The target is the carbon storage regulator CsrA from Gammaproteobacteria.

Target sequence: MGLIISRRIGEEFVLFPAPGLDPTDLAEQLAEGITIRINNAIPGKAWIDIDAPRDINILRTELLTREPS

Starting nanobody (numbered sequentially, not by an antibody scheme): QVQLVESGGGLVQAGGSLRLSCAASGRTEGLIIMGWFRQAPGKEREFVAAILLVIGRTYYADSVKGRFTISRDNAKNTVYLQMNSLKPEDTAVYYCAALEPLDPYSRYADVRRYWGQGTQVTVSS

Predicted starting complex, target first:
């Protein structure tokens, strides 16, 4: 079961290792692969299922520009 | 908790350059993103640039692409904003921002955001 997000044209998500993750642990987690599936799409928008190891972070890039929490 | 301190602001003529610095201190190990926002008088604070600290991927607002460069020195917990070809419309208070996950075991559903005090940049024509 992965994380389901939606993306509009021009929007991104980024996958990257957790800070401080040991390179050997990273290699072991990646050995199973990362699956990205388009679950549904309409003009200009898609719903994406991202199934990645637990220590691979998934960042929706609008959080970079989001106002104060 | 994290403290952010900006430096490098000032007055510069149009076409000139400035380099801003932002040093993070405190419990910085969980930070995943650092970046810059700016706020001109009478306007909302707007995104300028950001960098993912682990992998170095950078993001820029369209208005600054090609003129500004964000970079990092992870050993010093510091990010820089090199601002070239400055225009009067770049005049603003520039704020450093940093993000960390609220729960380090979650997929970034919620983040804690830290802000610096801001540094004034004034570009004269």
């Amino acid at each position: 079961m992965g994380l389901i997000i939606s993306r509009r044209i021009g929007e991104e998500f980024v996958l990257f290792p957790a800070p401080g993750l040991d390179p050997t642990d990273l290699a072991e987690q990646l050995a199973e692969g990362i699956t990205i599936r388009i679950n549904n799409a309409i003009p200009g928008k898609a719903w994406i299922d991202i199934d990645a190891p637990r220590d691979i972070n998934i960042l929706r890039t609008e959080l970079l520009t989001r106002e104060p929490s | 908790q994290v403290q952010l301190v900006e430096s490098g602001g000032g007055l510069v003529q149009a076409g000139g350059s400035l380099r801003l610095s932002c040093a993070a201190s405190g419990r910085t190990e969980g930070l995943i993103i650092m970046g810059w926002f700016r706020q001109a008088p009478g306007k909302e604070r707007e995104f300028v640039a950001a960098i993912l600290l682990v992998i170095g991927r950078t993001y820029y607002a369209d208005s600054v692409k090609g003129r500004f460069t964000i970079s990092r020195d992870n050993a010093k917990n510091t990010v820089y904003l090199q601002m070239n070809s400055l225009k009067p419309e770049d005049t603003a208070v520039y704020y450093c921002a940093a993000l960390e996950p609220l729960d380090p075991y979650s997929r970034y559903a919620d983040v804690r955001r830290y802000w610096g005090q801001g540094t004034q940049v004034t570009v004269s024509s």

All structures and binding changes described here are computational predictions, not experimental observations.

The first variant, Y59R, replaces a CDR2 tyrosine that rests against target Thr61 and Leu64. Its predicted binding outlook is likely neutral, so the starting design remains the parent. Arg59 keeps the Leu64 contact and forms a salt bridge with target Glu12, but the Thr61 contact is lost and binder Phe37 leaves target Thr65. The gain and the losses may cancel.

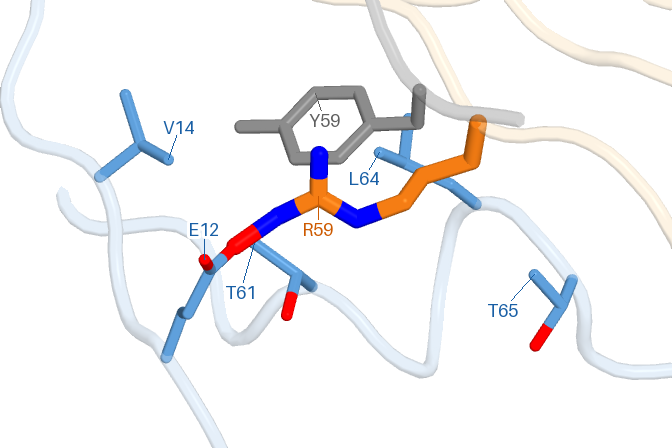
Y59R near target Glu12, Thr61 and Leu64, with the old side chain gray, the new one orange and target residues blue. Dashes in these pictures mark polar contacts in a single prediction; only those that persist from model to model count as bonds in the text.

R112S removes a CDR3 arginine that has no stable contact with the target. The modelled association seems to hold, and the parent is retained. Ser112 is equally unengaged, suggesting that the arginine contributes little.

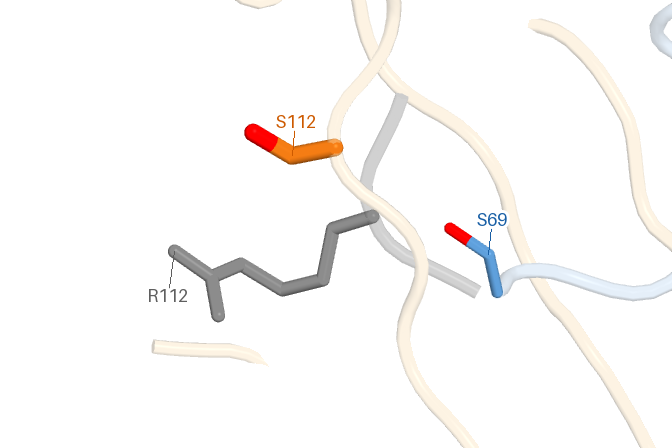
R112S beside target Ser69.

D110S changes another CDR3 residue without a steady partner. With it in place, the binder is predicted to outbind the parent, and the substitution is carried forward. Ser110 makes no lasting contact itself, but binder Ser106 now meets target Asn57 and forms a backbone-to-backbone hydrogen bond with Ile58, while binder Tyr108 reaches target Leu59. Removing the carboxylate may let the loop settle against this target strand.

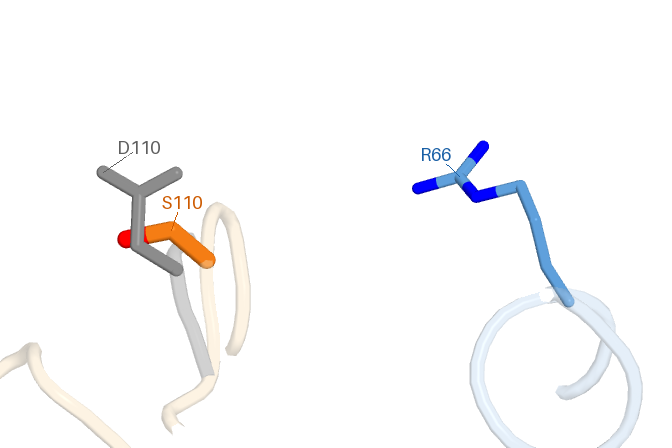
D110S beside target Arg66.

L52I+R112Y alters a CDR2 leucine lying against target Val14 and Phe16, together with the unengaged binder Arg112. Predicted recognition of the target is improved, and this variant becomes the parent. Ile52 keeps both contacts, while Tyr112 lies against target Leu64 and hydrogen-bonds to its backbone. Binder Ser106 loses its backbone bond, and Tyr108 leaves target Phe16 and Asn57. The new tyrosine plausibly outweighs these losses, although neither substitution is tested alone.

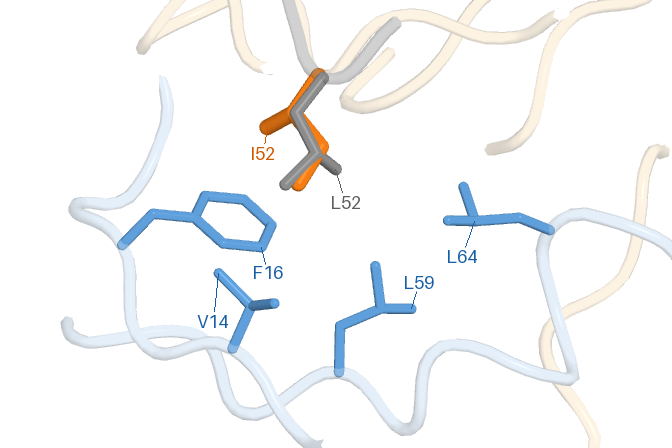
L52I among target Val14, Phe16, Leu59 and Leu64.

L99M replaces a CDR3 leucine that only grazes target Leu63. Next to the parent, this variant is predicted to bind better, and it is adopted. Met99 lightly brushes target Leu59, Leu63 and Leu64, while binder Arg107 loses its packing against target Ile58. The flexible methionine may fit the leucine cluster better, though such faint contacts explain the gain only in part.

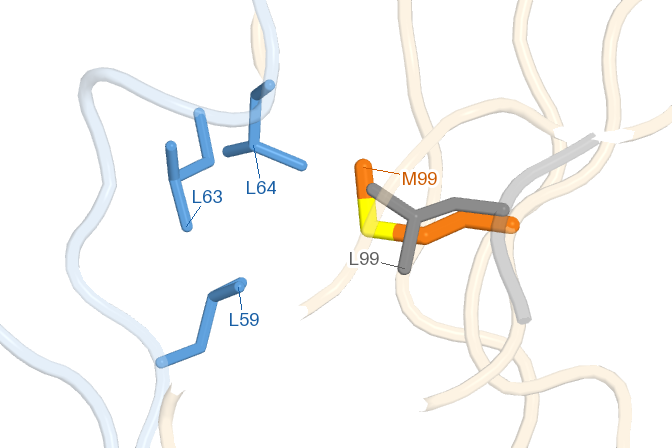
L99M facing target Leu59, Leu63 and Leu64.

V54S+A109G changes a CDR2 valine that contacts target Pro17 and a CDR3 alanine with no steady contact. The computed binding outlook is likely neutral, and the parent stands. Ser54 stays against Pro17 and hydrogen-bonds to its backbone, binder Ile55 also reaches that proline, and Gly109 skims target Arg60. The added contacts may compensate for the smaller hydrophobic surface of serine.

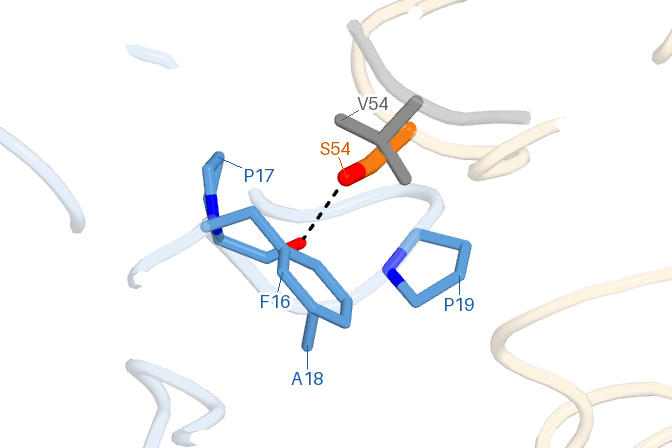
V54S beside target Phe16, Pro17, Ala18 and Pro19.

V54L enlarges the same valine next to target Pro17. The modelled association seems to deteriorate sharply. Leu54 still touches Pro17, so the contacts do not explain the drop. One possibility is that the longer side chain fits poorly beside this proline-rich target loop.

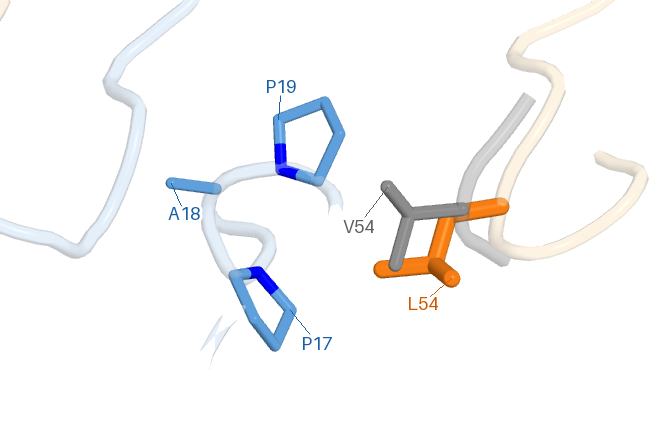
V54L beside target Pro17, Ala18 and Pro19.

I33V+A109G shortens a CDR1 isoleucine that contacts target Leu59 and Leu64, and again removes the unengaged methyl group of binder Ala109. With both in place, the binder is expected to outbind the parent, and both are kept. Val33 retains only Leu64, but binder Ile52 now reaches target Leu59, and Met99 settles onto target Leu63 and Leu64. Gly109 grazes target Arg60 and Leu63. The smaller residues may together let their neighbors close around the leucine cluster.

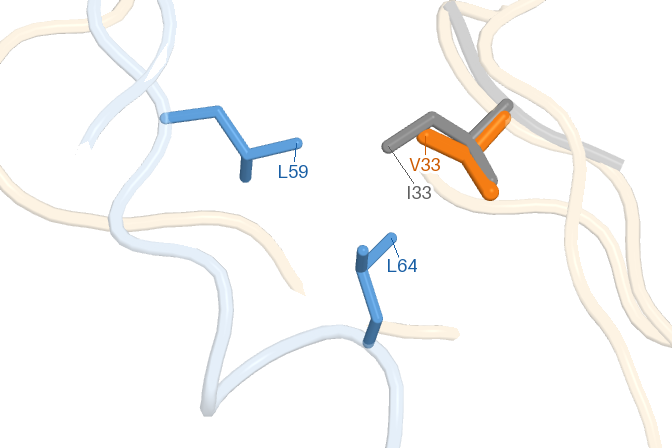
I33V facing target Leu59 and Leu64.

E29V+I52R replaces a CDR1 glutamate that brushes target Pro19 and the isoleucine seated on target Val14, Phe16 and Leu59. Predicted recognition is far poorer than in the parent. Val29 has no stable contact, Arg52 keeps only Val14, and the pose shifts. Binder Arg57 and Tyr59 gain polar contacts with target Glu12, but binder Ile32 leaves target Phe16 and Pro19. A charge in the hydrophobic patch is the likelier cause, although the two substitutions are not separated.

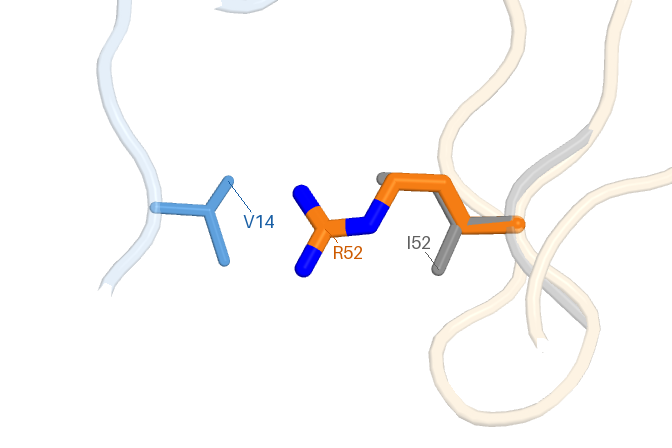
I52R near target Val14, with the parent laid onto the new pose.

I55P+G109D changes a CDR2 isoleucine resting on target Phe16 and the glycine that skims target Arg60 and Leu63. Next to the parent, this variant is predicted to bind worse. Asp109 forms a salt bridge with Arg60, but Pro55 scarcely reaches Phe16. Binder Val54 also leaves target Pro17 and Pro19, and binder Ile52 leaves target Leu59. The ion pair apparently cannot repay the lost CDR2 packing.

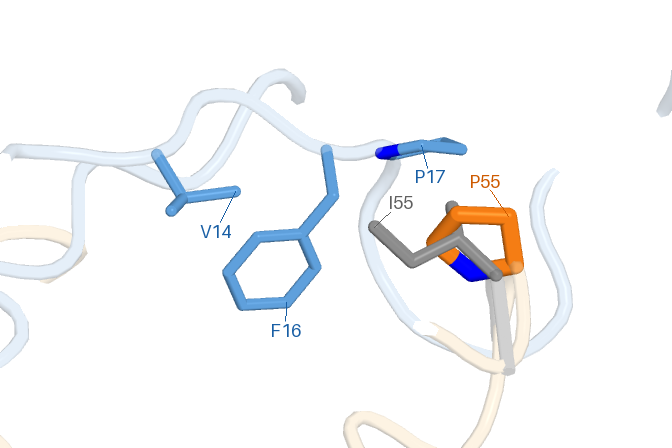
I55P near target Val14, Phe16 and Pro17.

I55F+S110L enlarges the same isoleucine on target Phe16 and a serine in light contact with target Leu59 and Leu63. The computed binding outlook is likely strongly negative. Phe55 covers target Val14 and Phe16, and Leu110 meets Leu59, yet binder Val54, Met99 and Ser106 lose their packing against target Pro19, Leu63 and Asn57, respectively. Added bulk at either site may hold the surrounding residues away.

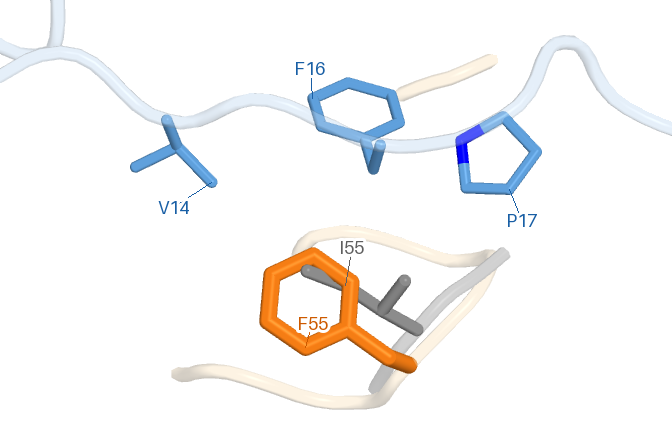
I55F near target Val14, Phe16 and Pro17.

Y112H replaces the tyrosine that lies against target Leu64 and hydrogen-bonds to its backbone. The modelled association seems to deteriorate. His112 makes no steady contact, and binder Trp115 leaves target Glu67, although binder Arg113 gains a hydrogen bond to the target Leu63 backbone. Histidine is probably too short to stand in for the phenol, which supports a direct role for Tyr112.

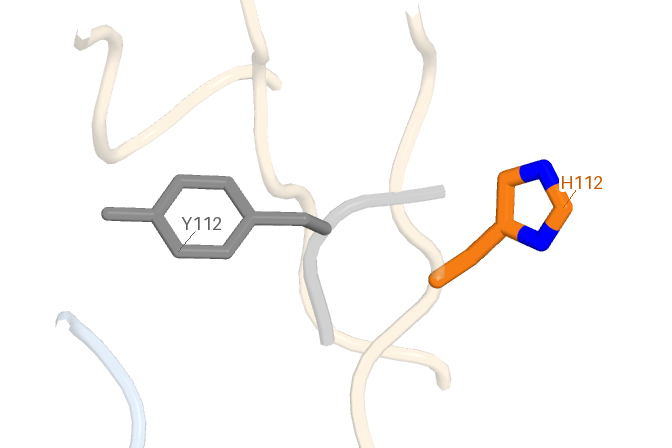
Y112H with the parent laid onto the new pose and no target residue close enough to draw.

Y108V removes a CDR3 ring that contacts target Leu3, from a residue whose backbone hydrogen-bonds to target Arg60. With it in place, the binder is predicted to match the parent, which is retained. Val108 loses Leu3 but keeps the hydrogen bond, suggesting that the main chain matters more here than the ring.

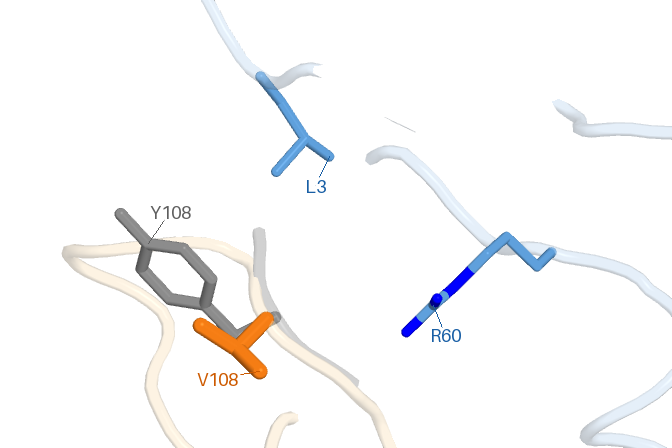
Y108V beside target Leu3 and Arg60.

Y59L replaces the tyrosine resting against target Thr61 and Leu64. Predicted recognition equals that of the parent, and the substitution is not kept. The new leucine holds only Leu64, binder Arg57 gains a salt bridge with target Glu12, and binder Met99 slips off Leu64. As with arginine at this position, contact with Leu64 may be sufficient.

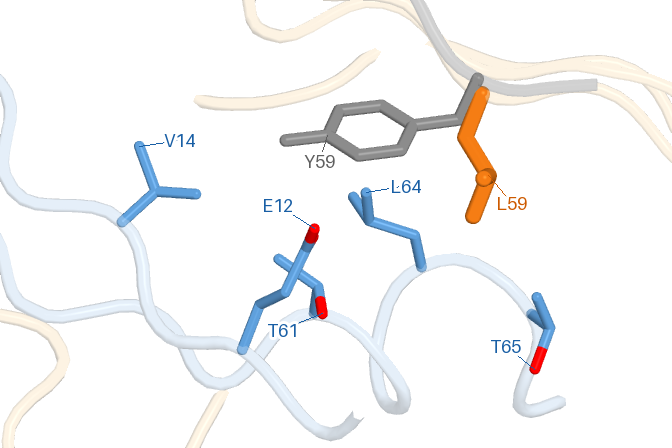
Y59L near target Glu12, Thr61 and Leu64.

S106W replaces a small CDR3 residue that sits against target Asn57 and hydrogen-bonds to it. Next to the parent, this variant is predicted to bind far worse. No reliable pose emerges, so its contacts cannot be described. The indole is probably too large for the space beside the target strand.

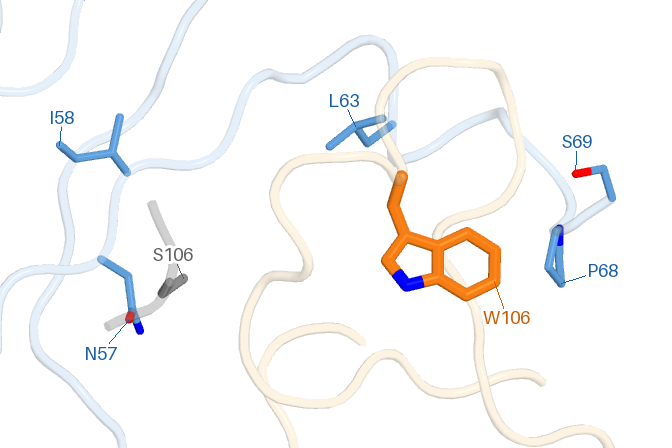
S106W laid onto the parent's pose, near target Asn57, Ile58, Leu63 and Pro68.

R107H changes a CDR3 arginine that contacts target Leu3 and Ile58 and hydrogen-bonds to the backbone of Ala52, Pro53 and Ile56. The predicted binding outlook is likely neutral, leaving the parent unchanged. His107 bonds to the backbone of target Ala52, Pro53 and Arg54 and still touches Ile58, while binder Tyr108 loses its bond to target Arg60. Histidine seems to offer a comparable way of engaging this target loop.

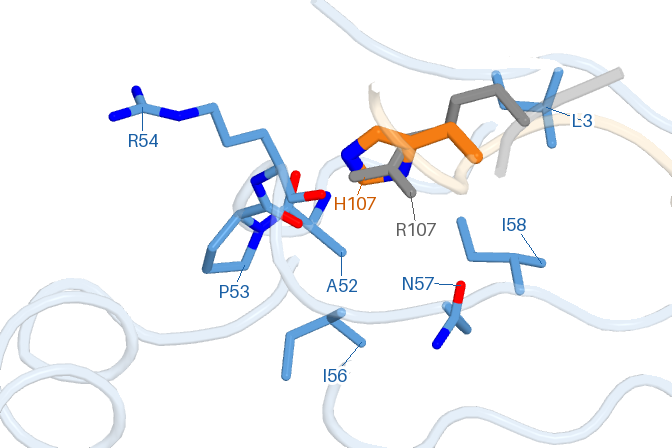
R107H among target Leu3, Ala52, Pro53, Arg54 and Ile58.

V33M+R107Y lengthens the valine on target Leu64 and replaces the same backbone-bonded arginine. The modelled association seems to deteriorate greatly. Met33 still touches Leu64, but Tyr107 keeps only target Leu3. Binder Met99 loses its packing against target Leu63 and Leu64, as does binder Ser106 against target Asn57. Crowding by either new side chain could be responsible.

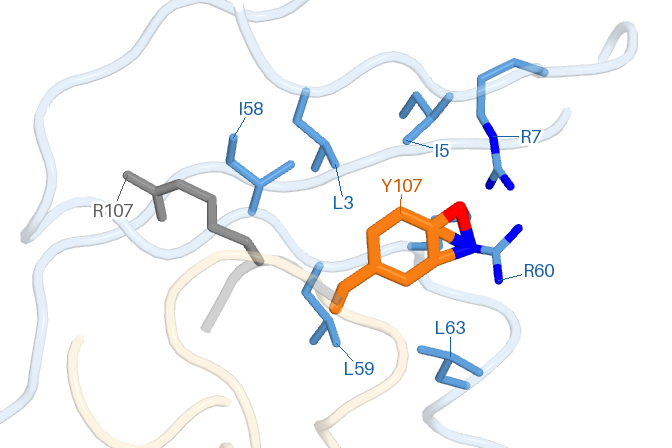
R107Y near target Leu3, Ile58 and Arg60, with the parent laid onto the new pose.

S106G+R107N removes the serine side chain at target Asn57 and the arginine spanning target Leu3, Ile58 and the Ala52 loop. With both in place, the binder is expected to match the parent, and neither is adopted. Gly106 has no steady contact, and Asn107 merely brushes Leu3. The contacts do not explain this tolerance, which suggests that avoiding large aromatic groups here matters more than keeping these hydrogen bonds.

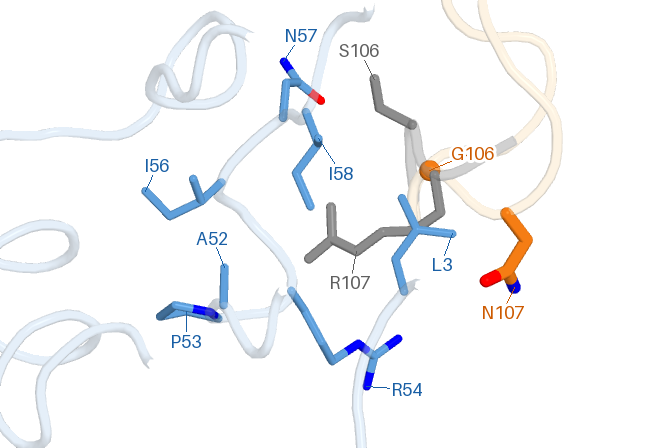
S106G+R107N near target Leu3, Ala52, Asn57 and Ile58.

V33P+V54I changes the valines that contact target Leu64 and the target Pro17 and Pro19 pair, respectively. Predicted recognition is much poorer than in the parent. Pro33 keeps Leu64, while Ile54 trades Pro19 for target Phe16. Binder Tyr59 gains a hydrogen bond to target Glu12, and binder Tyr108 loses its bond to target Arg60. Proline may distort the backbone, and a larger residue 54 may fit poorly, as with V54L, but their effects cannot be separated.

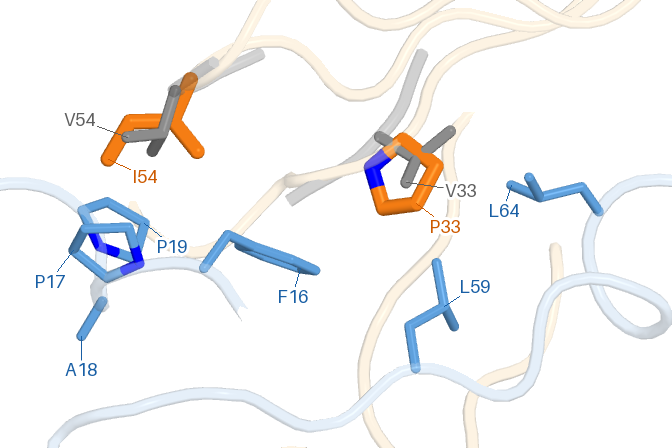
V33P+V54I near target Phe16, Pro17, Pro19 and Leu64.

The best design overall carries I33V+L52I+L99M+A109G+D110S+R112Y. It is predicted to bind far better than the starting nanobody, and its interface is modelled with confidence.

Final sequence: QVQLVESGGGLVQAGGSLRLSCAASGRTEGLIVMGWFRQAPGKEREFVAAIILVIGRTYYADSVKGRFTISRDNAKNTVYLQMNSLKPEDTAVYYCAAMEPLDPYSRYGSVYRYWGQGTQVTVSS

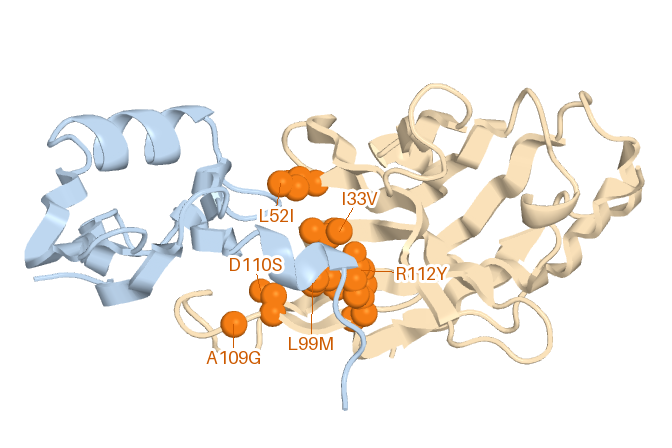
The final complex, with the target pale blue, the binder pale orange and side chains that differ from the start as orange spheres.

The predictions favor a binder that covers two hydrophobic areas of CsrA with closely fitting side chains. Binder Ile32, Ile52, Val54 and Ile55 supply aliphatic packing for target Val14, Phe16, Pro17 and Pro19. The target cluster of Leu59, Leu63 and Leu64 suits a compact Val33, a flexible Met99 and a Tyr112 that both packs and reaches the backbone. Framework Phe37, Phe47 and Trp115 extend the interface over target Thr65, Glu67 and Pro68, and binder Arg45 forms a salt bridge with Glu67.

In CDR3, the predictions favor small, uncharged residues at 106, 109 and 110. Binder position 107 accepts arginine or histidine, or asparagine alongside Gly106, and positions 59 and 108 do not require a ring. The clearest things to avoid are leucine at 54, tryptophan at 106 and histidine at 112. Paired substitutions also caution against a charge at 52, proline at 33 or 55, and bulkier hydrophobic or aromatic groups at 33, 55, 107 or 110. No variant that gains a salt bridge improves predicted binding, so preserving the hydrophobic fit appears to matter more than adding charge pairs.